Interviewer: The target is a LytTr DNA-binding domain protein from Coriobacteriales: MRALVADKDSVMRRRTVQMLRAISAEQMLGVRVVVVSGSEALYQAVFKRGPADILFLDTNLPLGGGIKISKDLRRLGYQGFIVVSSCDAEEEYLAYLAGASTFLYKLDPNYLVRLGMCLRAAAQVKLQLQREYLHTHSGTEHFVLAIREIRYFSVESHYVTCYWGPELHTTSYSSSLRQIQCDLAEHNFVRCHRNYLINCDFVEKIDKQSVTLQGGICLPVSRRYVKELRFACQELAGLNHVFL

The starting design is this 66-residue minibinder: MSPAELIFLFLRFYDPDLHELSSFPERIRIDGREYYVLRDDDGNPVFRFRVEGGALRYRILRRRRR

Folding the sequences together gives this model.
Amino acid sequence: MRALVADKDSVMRRRTVQMLRAISAEQMLGVRVVVVSGSEALYQAVFKRGPADILFLDTNLPLGGGIKISKDLRRLGYQGFIVVSSCDAEEEYLAYLAGASTFLYKLDPNYLVRLGMCLRAAAQVKLQLQREYLHTHSGTEHFVLAIREIRYFSVESHYVTCYWGPELHTTSYSSSLRQIQCDLAEHNFVRCHRNYLINCDFVEKIDKQSVTLQGGICLPVSRRYVKELRFACQELAGLNHVFL
Amino acid sequence: MSPAELIFLFLRFYDPDLHELSSFPERIRIDGREYYVLRDDDGNPVFRFRVEGGALRYRILRRRRR
């Protein structure tokens, strides 16, 4: 996990870095800390070696400070954990409006505890983002997709086809339905047929020989898979009724 | 999600030790299609991205070996 610290106050900056390294070592988090002293160097450091996982941005930075920088980073699509720090506790509301994940009051007697909470929260956010997206490739073309958008997969030989979005966009790559079910084990995908793996979140109706997904998609159900399919979908039936 | 948000999400999967990347994606248009290019510090294109149906497609245009 990579952390970036930007604070014009060199004393507080060094203190924050020392505390982050100590917490990282104690909790075995593997945090790499990058230090910058100004906002121009910040933008260079955030993107030069991939985005930092957590940013500690003080409001004392030039060019509108950590609040302005947070807003600009969110507009540019930065989805990492942003901590805005300040000696002025009244800036907390403005920090959240600018897209900060949390606010640290630098004079808080519990500052070390709150830093530890920030590091753990940022680690959890990073893990969640990695679990919510499918990343694959076919030859030289790479593909990144939100797993929640996937309706189902089909297979032919050693190639699977992913069907996503309400318009049923497609991409194909070398894999198996077994491998995909393993990779997406935290998600509600279930086999309904030897050739199909479906997202239960989109199931509207299950018959003995077919399953209907949202948007009128009708797929066969094999006798081998019908029990597993019905079990997987029973837990979601109320949600589909209410929100789909 | 905007194209920029998808590109930054992708960068979390990419090994940052492979290339030195520019700070921001550059939007370009080729044959009426919109693409986003990331360049190294020398200005050479490294990635080209396209958004399709809320998904990100991309190609690696240039690699550096360790």

Where do they meet?

Designer: The binder's first helix lies against target residues including F47, P51, L129 and Y133. Its fourth strand pairs with the target strand bearing H142 and V144, and a binder loop reaches target K48 and R49. All structures and effects here are computational predictions, not measurements.

Interviewer: With that design as the baseline, does the binder do better with E20→R?

Designer: No, it is predicted to bind worse. Binder E20 rests against target K48, while the variant has no reliable pose. A positive charge beside K48 and R49 is plausibly unwelcome.

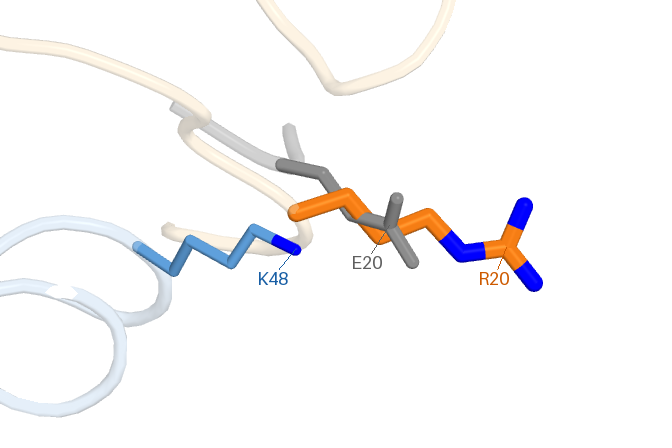
E20→R near target K48, with the old side chain gray, the new one orange and target residues blue. Each close-up shows one of several predicted models, with close polar atoms joined by dashes; the text counts only contacts that most of the models share.

Interviewer: Is R63→F expected to raise or lower affinity?

Designer: Neither. Neither side chain makes a lasting target contact from this tail position. Binder I60 loses its contact with target H142, at no apparent cost.

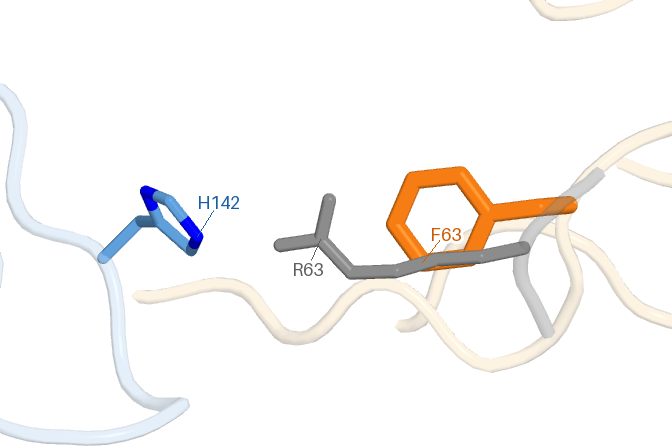
R63→F, with target H142.

Interviewer: Would S23→I/L56→W/R57→Q bind less well than the baseline?

Designer: Yes, far less well in the prediction, with no dependable pose. In the baseline, S23 has no steady contact, L56 makes a backbone hydrogen bond with target V144, and R57 lies against target E141 and F143 while hydrogen bonding to T170 and T171. Disturbing that strand is a likely cause, but no single mutation can be blamed.

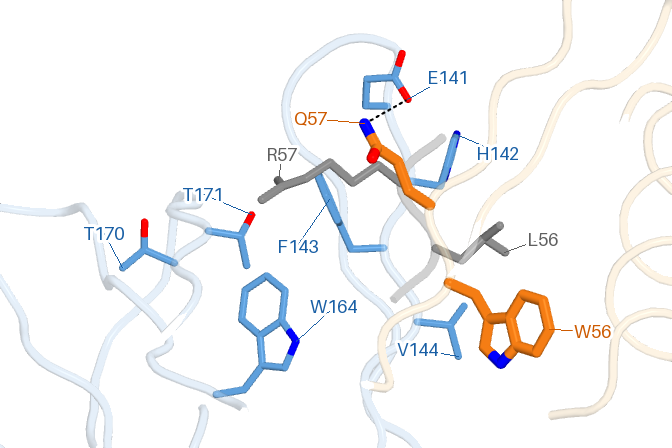
L56→W and R57→Q, with target E141 through V144, W164, T170 and T171.

Interviewer: Does binding survive L56→T intact?

Designer: No, predicted binding weakens and the pose becomes uncertain. Threonine could make the same backbone bond to target V144, so the contacts don't explain it. Perhaps a polar side chain fits poorly here.

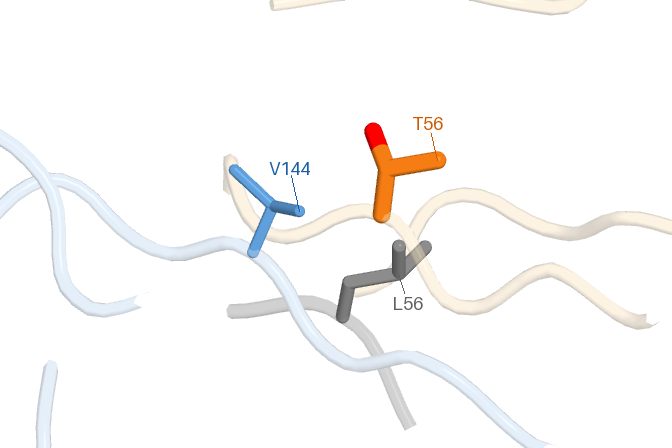
L56→T, with target V144.

Interviewer: Would S23→A be an upgrade?

Designer: More of a wash, as computed. The serine has no steady partner, and alanine only grazes target Q44. Binder E20 gains contact with target R49, but the baseline stands.

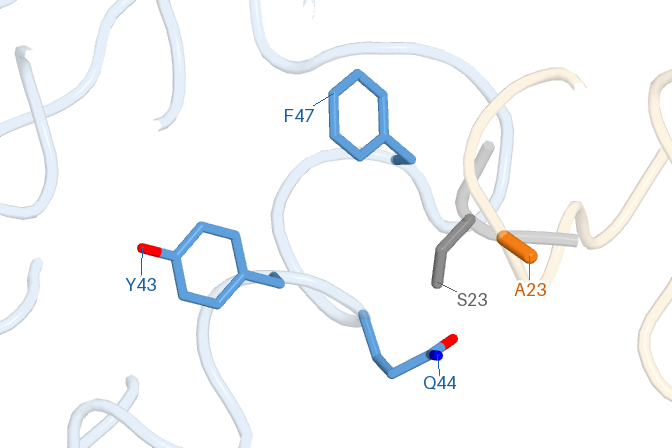
S23→A, with target Y43, Q44 and F47.

Interviewer: Does R12→W hold onto the target as well as before?

Designer: Yes, and it is predicted to hold better. R12 forms a salt bridge with target D53 and leans on L129. Tryptophan keeps L129, hydrogen bonds to D53 and spreads across P51, Q79, G80 and K126, with a backbone hydrogen bond to K126. The broad ring seems to fill this spot while still offering D53 a donor. Elsewhere, binder E52 gains contact with target W164, and binder Y58 loses a hydrogen bond to H142. This becomes the baseline.

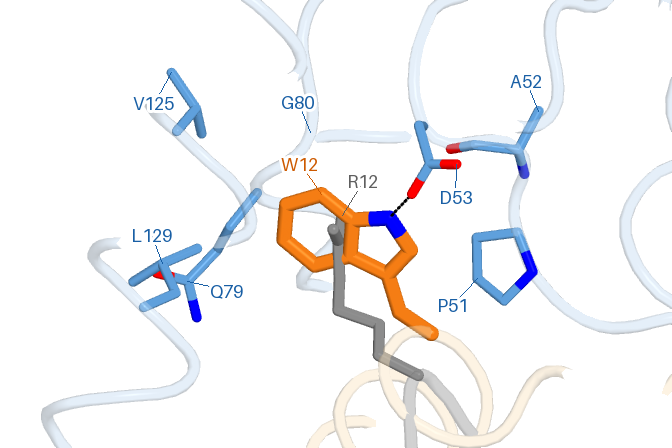
R12→W, with target P51, D53, Q79, G80 and L129 among the residues drawn.

Interviewer: Is binding better with D15→Y/E20→L/A55→K?

Designer: No, it is modelled as worse. Position 15 stays without a steady contact. E20, which in this baseline forms a salt bridge with target K48, gives way to a leucine bonded to K48 through the backbone. K55 keeps alanine's contacts with target F143, L145 and W164 and adds a hydrogen bond to T171, but the salt bridge from binder R50 to target E141 disappears. Lost charge pairs or crowding could be responsible; the mutations aren't separated.

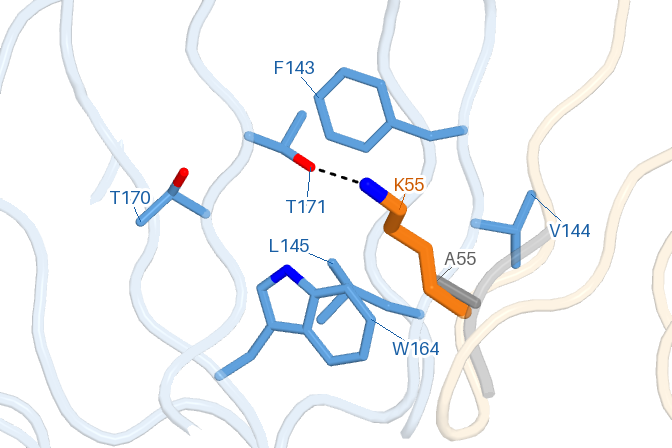
A55→K, with target F143, L145, W164 and T171 among its neighbors.

Interviewer: On this baseline, is S23→A expected to enhance or reduce affinity?

Designer: Neither is expected. Serine now rests on target F47, and alanine brushes Y43, Q44 and F47. Either small residue seems acceptable, and S23 stays.

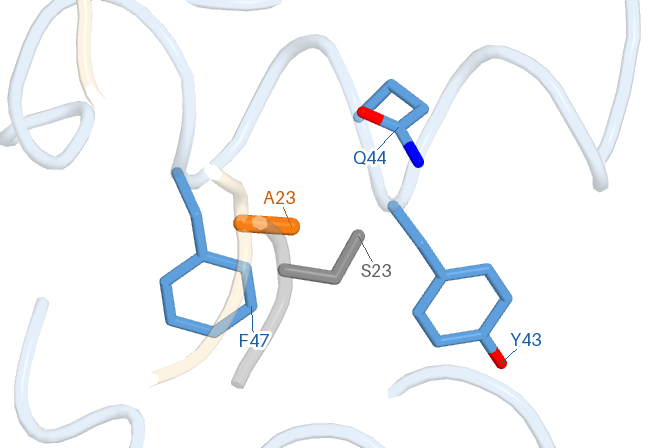
S23→A, beside target Y43, Q44 and F47.

Interviewer: Would F8→Y bind less well?

Designer: No, about as well, by prediction. F8 nestles against target V46, F47, P51 and Y78, whereas tyrosine keeps only F47. A new salt bridge from binder D17 to target R32 may compensate. F8 is retained.

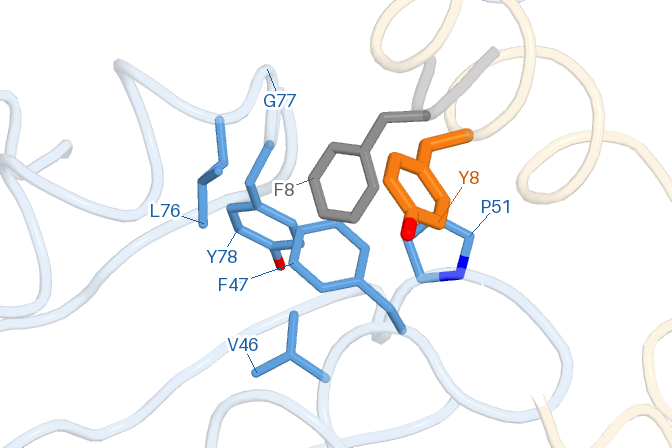
F8→Y, with target V46, F47, P51, L76, G77 and Y78.

Interviewer: Does binding come through F13→L intact?

Designer: Yes, and predicted binding improves. Leucine keeps phenylalanine's contacts with target L129, Q130 and Y133 and adds a backbone hydrogen bond to Q130. Binder Y14 also engages Q130 and binder F10 reaches V144, though R50 loses its salt bridge to target E141. The smaller side chain may let the helix settle closer. This is the new baseline.

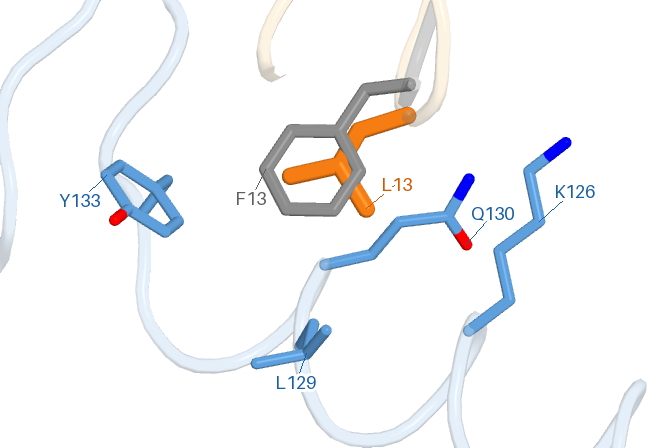
F13→L, with target K126, L129, Q130 and Y133.

Interviewer: Suppose someone swaps in L56→Q. Is that an upgrade?

Designer: No, a large predicted downgrade, with no trustworthy pose. Leucine's bond to target V144 comes from its backbone, so the cause is probably indirect. Like threonine, glutamine puts a polar group where the binder may need a nonpolar one.

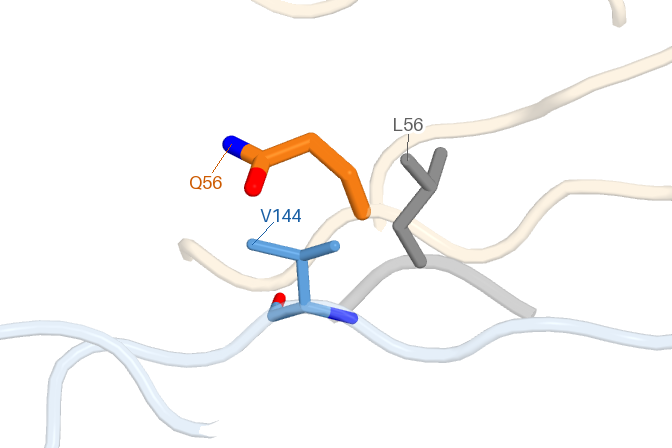
L56→Q, with target V144.

Interviewer: Does R64→P still hold on as well?

Designer: Yes, just as well in the model. Neither residue has a steady target contact, which probably explains the indifference. The arginine stays.

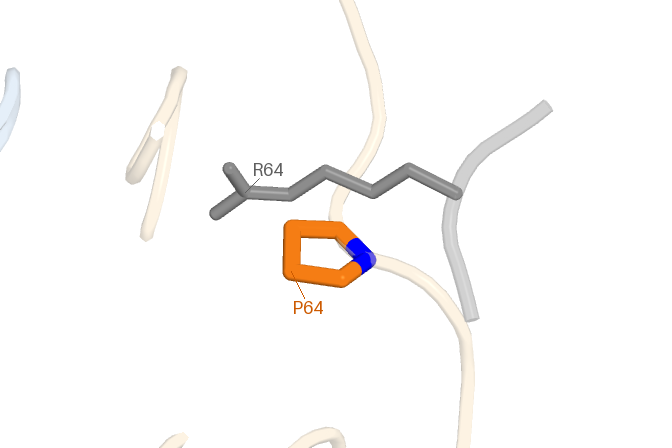
R64→P, with the old binder laid onto the new pose and no target residue close enough to draw.

Interviewer: Does the binder do better with D15→E/E20→D/L56→A?

Designer: Yes, it is predicted to bind far better. Position 15 goes from no steady contact to skimming target H142. Position 20 trades its current salt bridge with target R49 for a backbone hydrogen bond with K48. A56 preserves the backbone bond to V144. Binder F10, Y14 and H19 gain contacts with target Y133, V144 and R49, respectively. Alanine may make room while staying nonpolar, but no mutation can take the credit alone. All three enter the baseline.

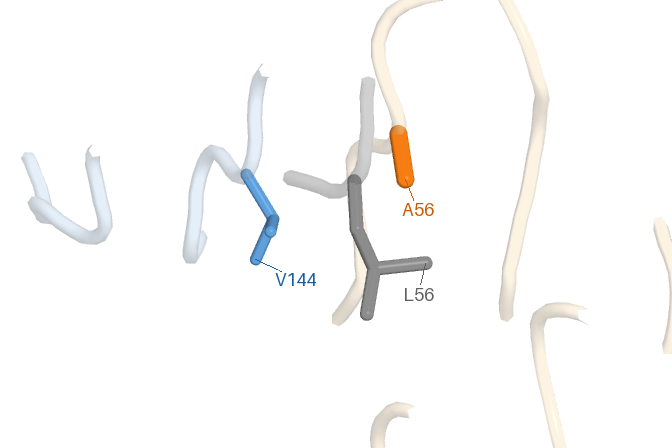
L56→A, with target V144.

Interviewer: Is A55→V expected to be affinity-enhancing or affinity-reducing?

Designer: It is expected to be reducing. Alanine tucks against target F143, L145 and W164. Valine loses F143, and binder R57 loses its salt bridge to target E141. The larger, branched side chain may push the strand out of place.

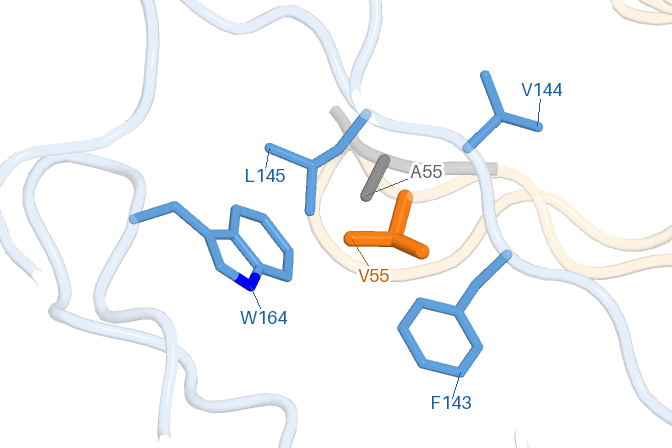
A55→V, with target F143, V144, L145 and W164.

Interviewer: Would E52→D bind less well than the baseline?

Designer: No, computed binding is about the same. Both acids only brush target W164, so length seems unimportant. Binder F8 loses contact with target V46, and the mutation isn't kept.

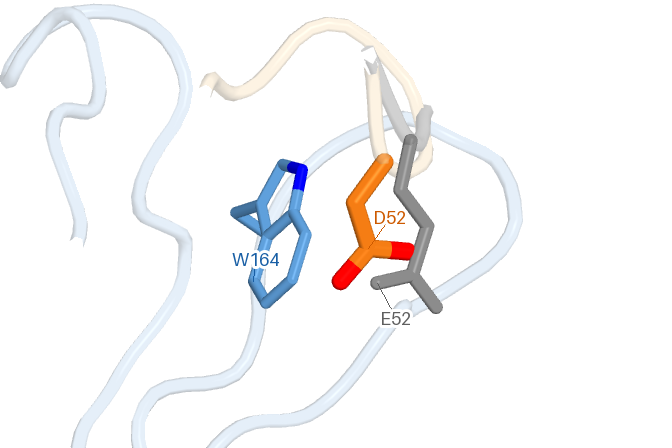
E52→D, with target W164.

Interviewer: Does binding survive H19→W?

Designer: Not intact; it is predicted to weaken. Histidine lies against target R49. Tryptophan keeps that contact, adds G50 and hydrogen bonds to the backbone of F47, while binder F8 loses target V46. That loss also accompanies the neutral E52→D, so the contacts leave this result unexplained.

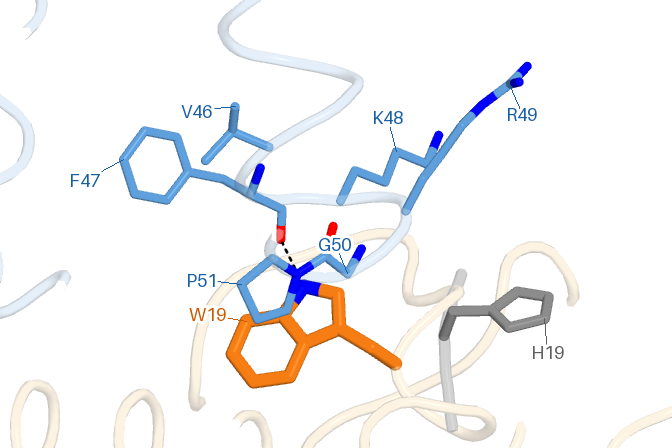
H19→W, with target V46 through P51.

Interviewer: Would I60→M be an upgrade?

Designer: No, a predicted downgrade. Both residues merely graze target T140. Elsewhere, binder Y14 and L21 gain contacts, but F8, H19 and R57 lose theirs with target V46, R49 and, as a salt bridge, E141. Isoleucine's preference for strands may help hold the binder's shape.

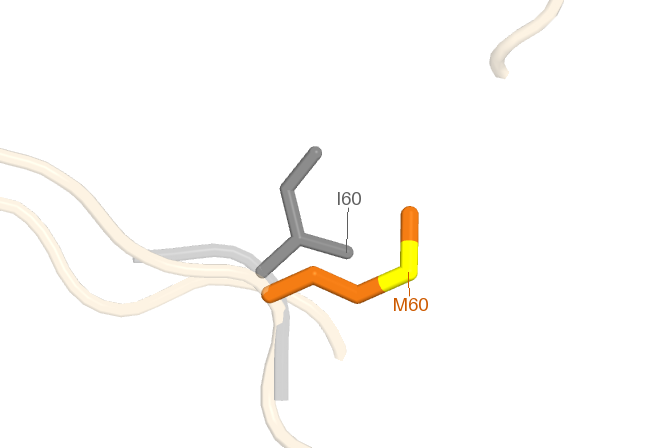
I60→M, with no target residue close enough to draw.

Interviewer: Which design comes out best overall?

Designer: The one carrying R12→W/F13→L/D15→E/E20→D/L56→A, predicted to bind far better than the start, with a confidently modelled interface: MSPAELIFLFLWLYEPDLHDLSSFPERIRIDGREYYVLRDDDGNPVFRFRVEGGAARYRILRRRRR

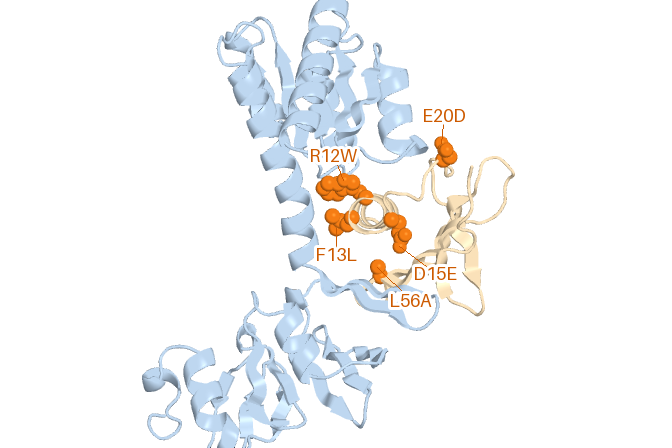
The final complex, with the target pale blue, the binder pale orange and side chains that differ from the start as orange spheres.

Interviewer: What does this target want from a binder?

Designer: The predictions favor a hydrophobic helix face alongside a paired strand. On the binder's helix, they favor an aromatic at 8 against target F47, tryptophan at 12 between P51 and L129 with a hydrogen bond to D53, and leucine over phenylalanine at 13. Binder F10 and Y14 extend that face to target V144.

On the binder's strand, the best design has alanine at 55 against target F143, L145 and W164, and alanine at 56, whose backbone pairs with V144. Y58 pairs with target H142, and R57 and R59 form salt bridges with E141. In the loop, binder H19 and an acidic residue at 20 meet target R49 and K48.

The predictions argue against arginine at binder position 20, polar side chains at 56, extra bulk at 55, tryptophan at 19 and methionine at 60. The mutations tried at 23, 52, 63 and 64 make little predicted difference.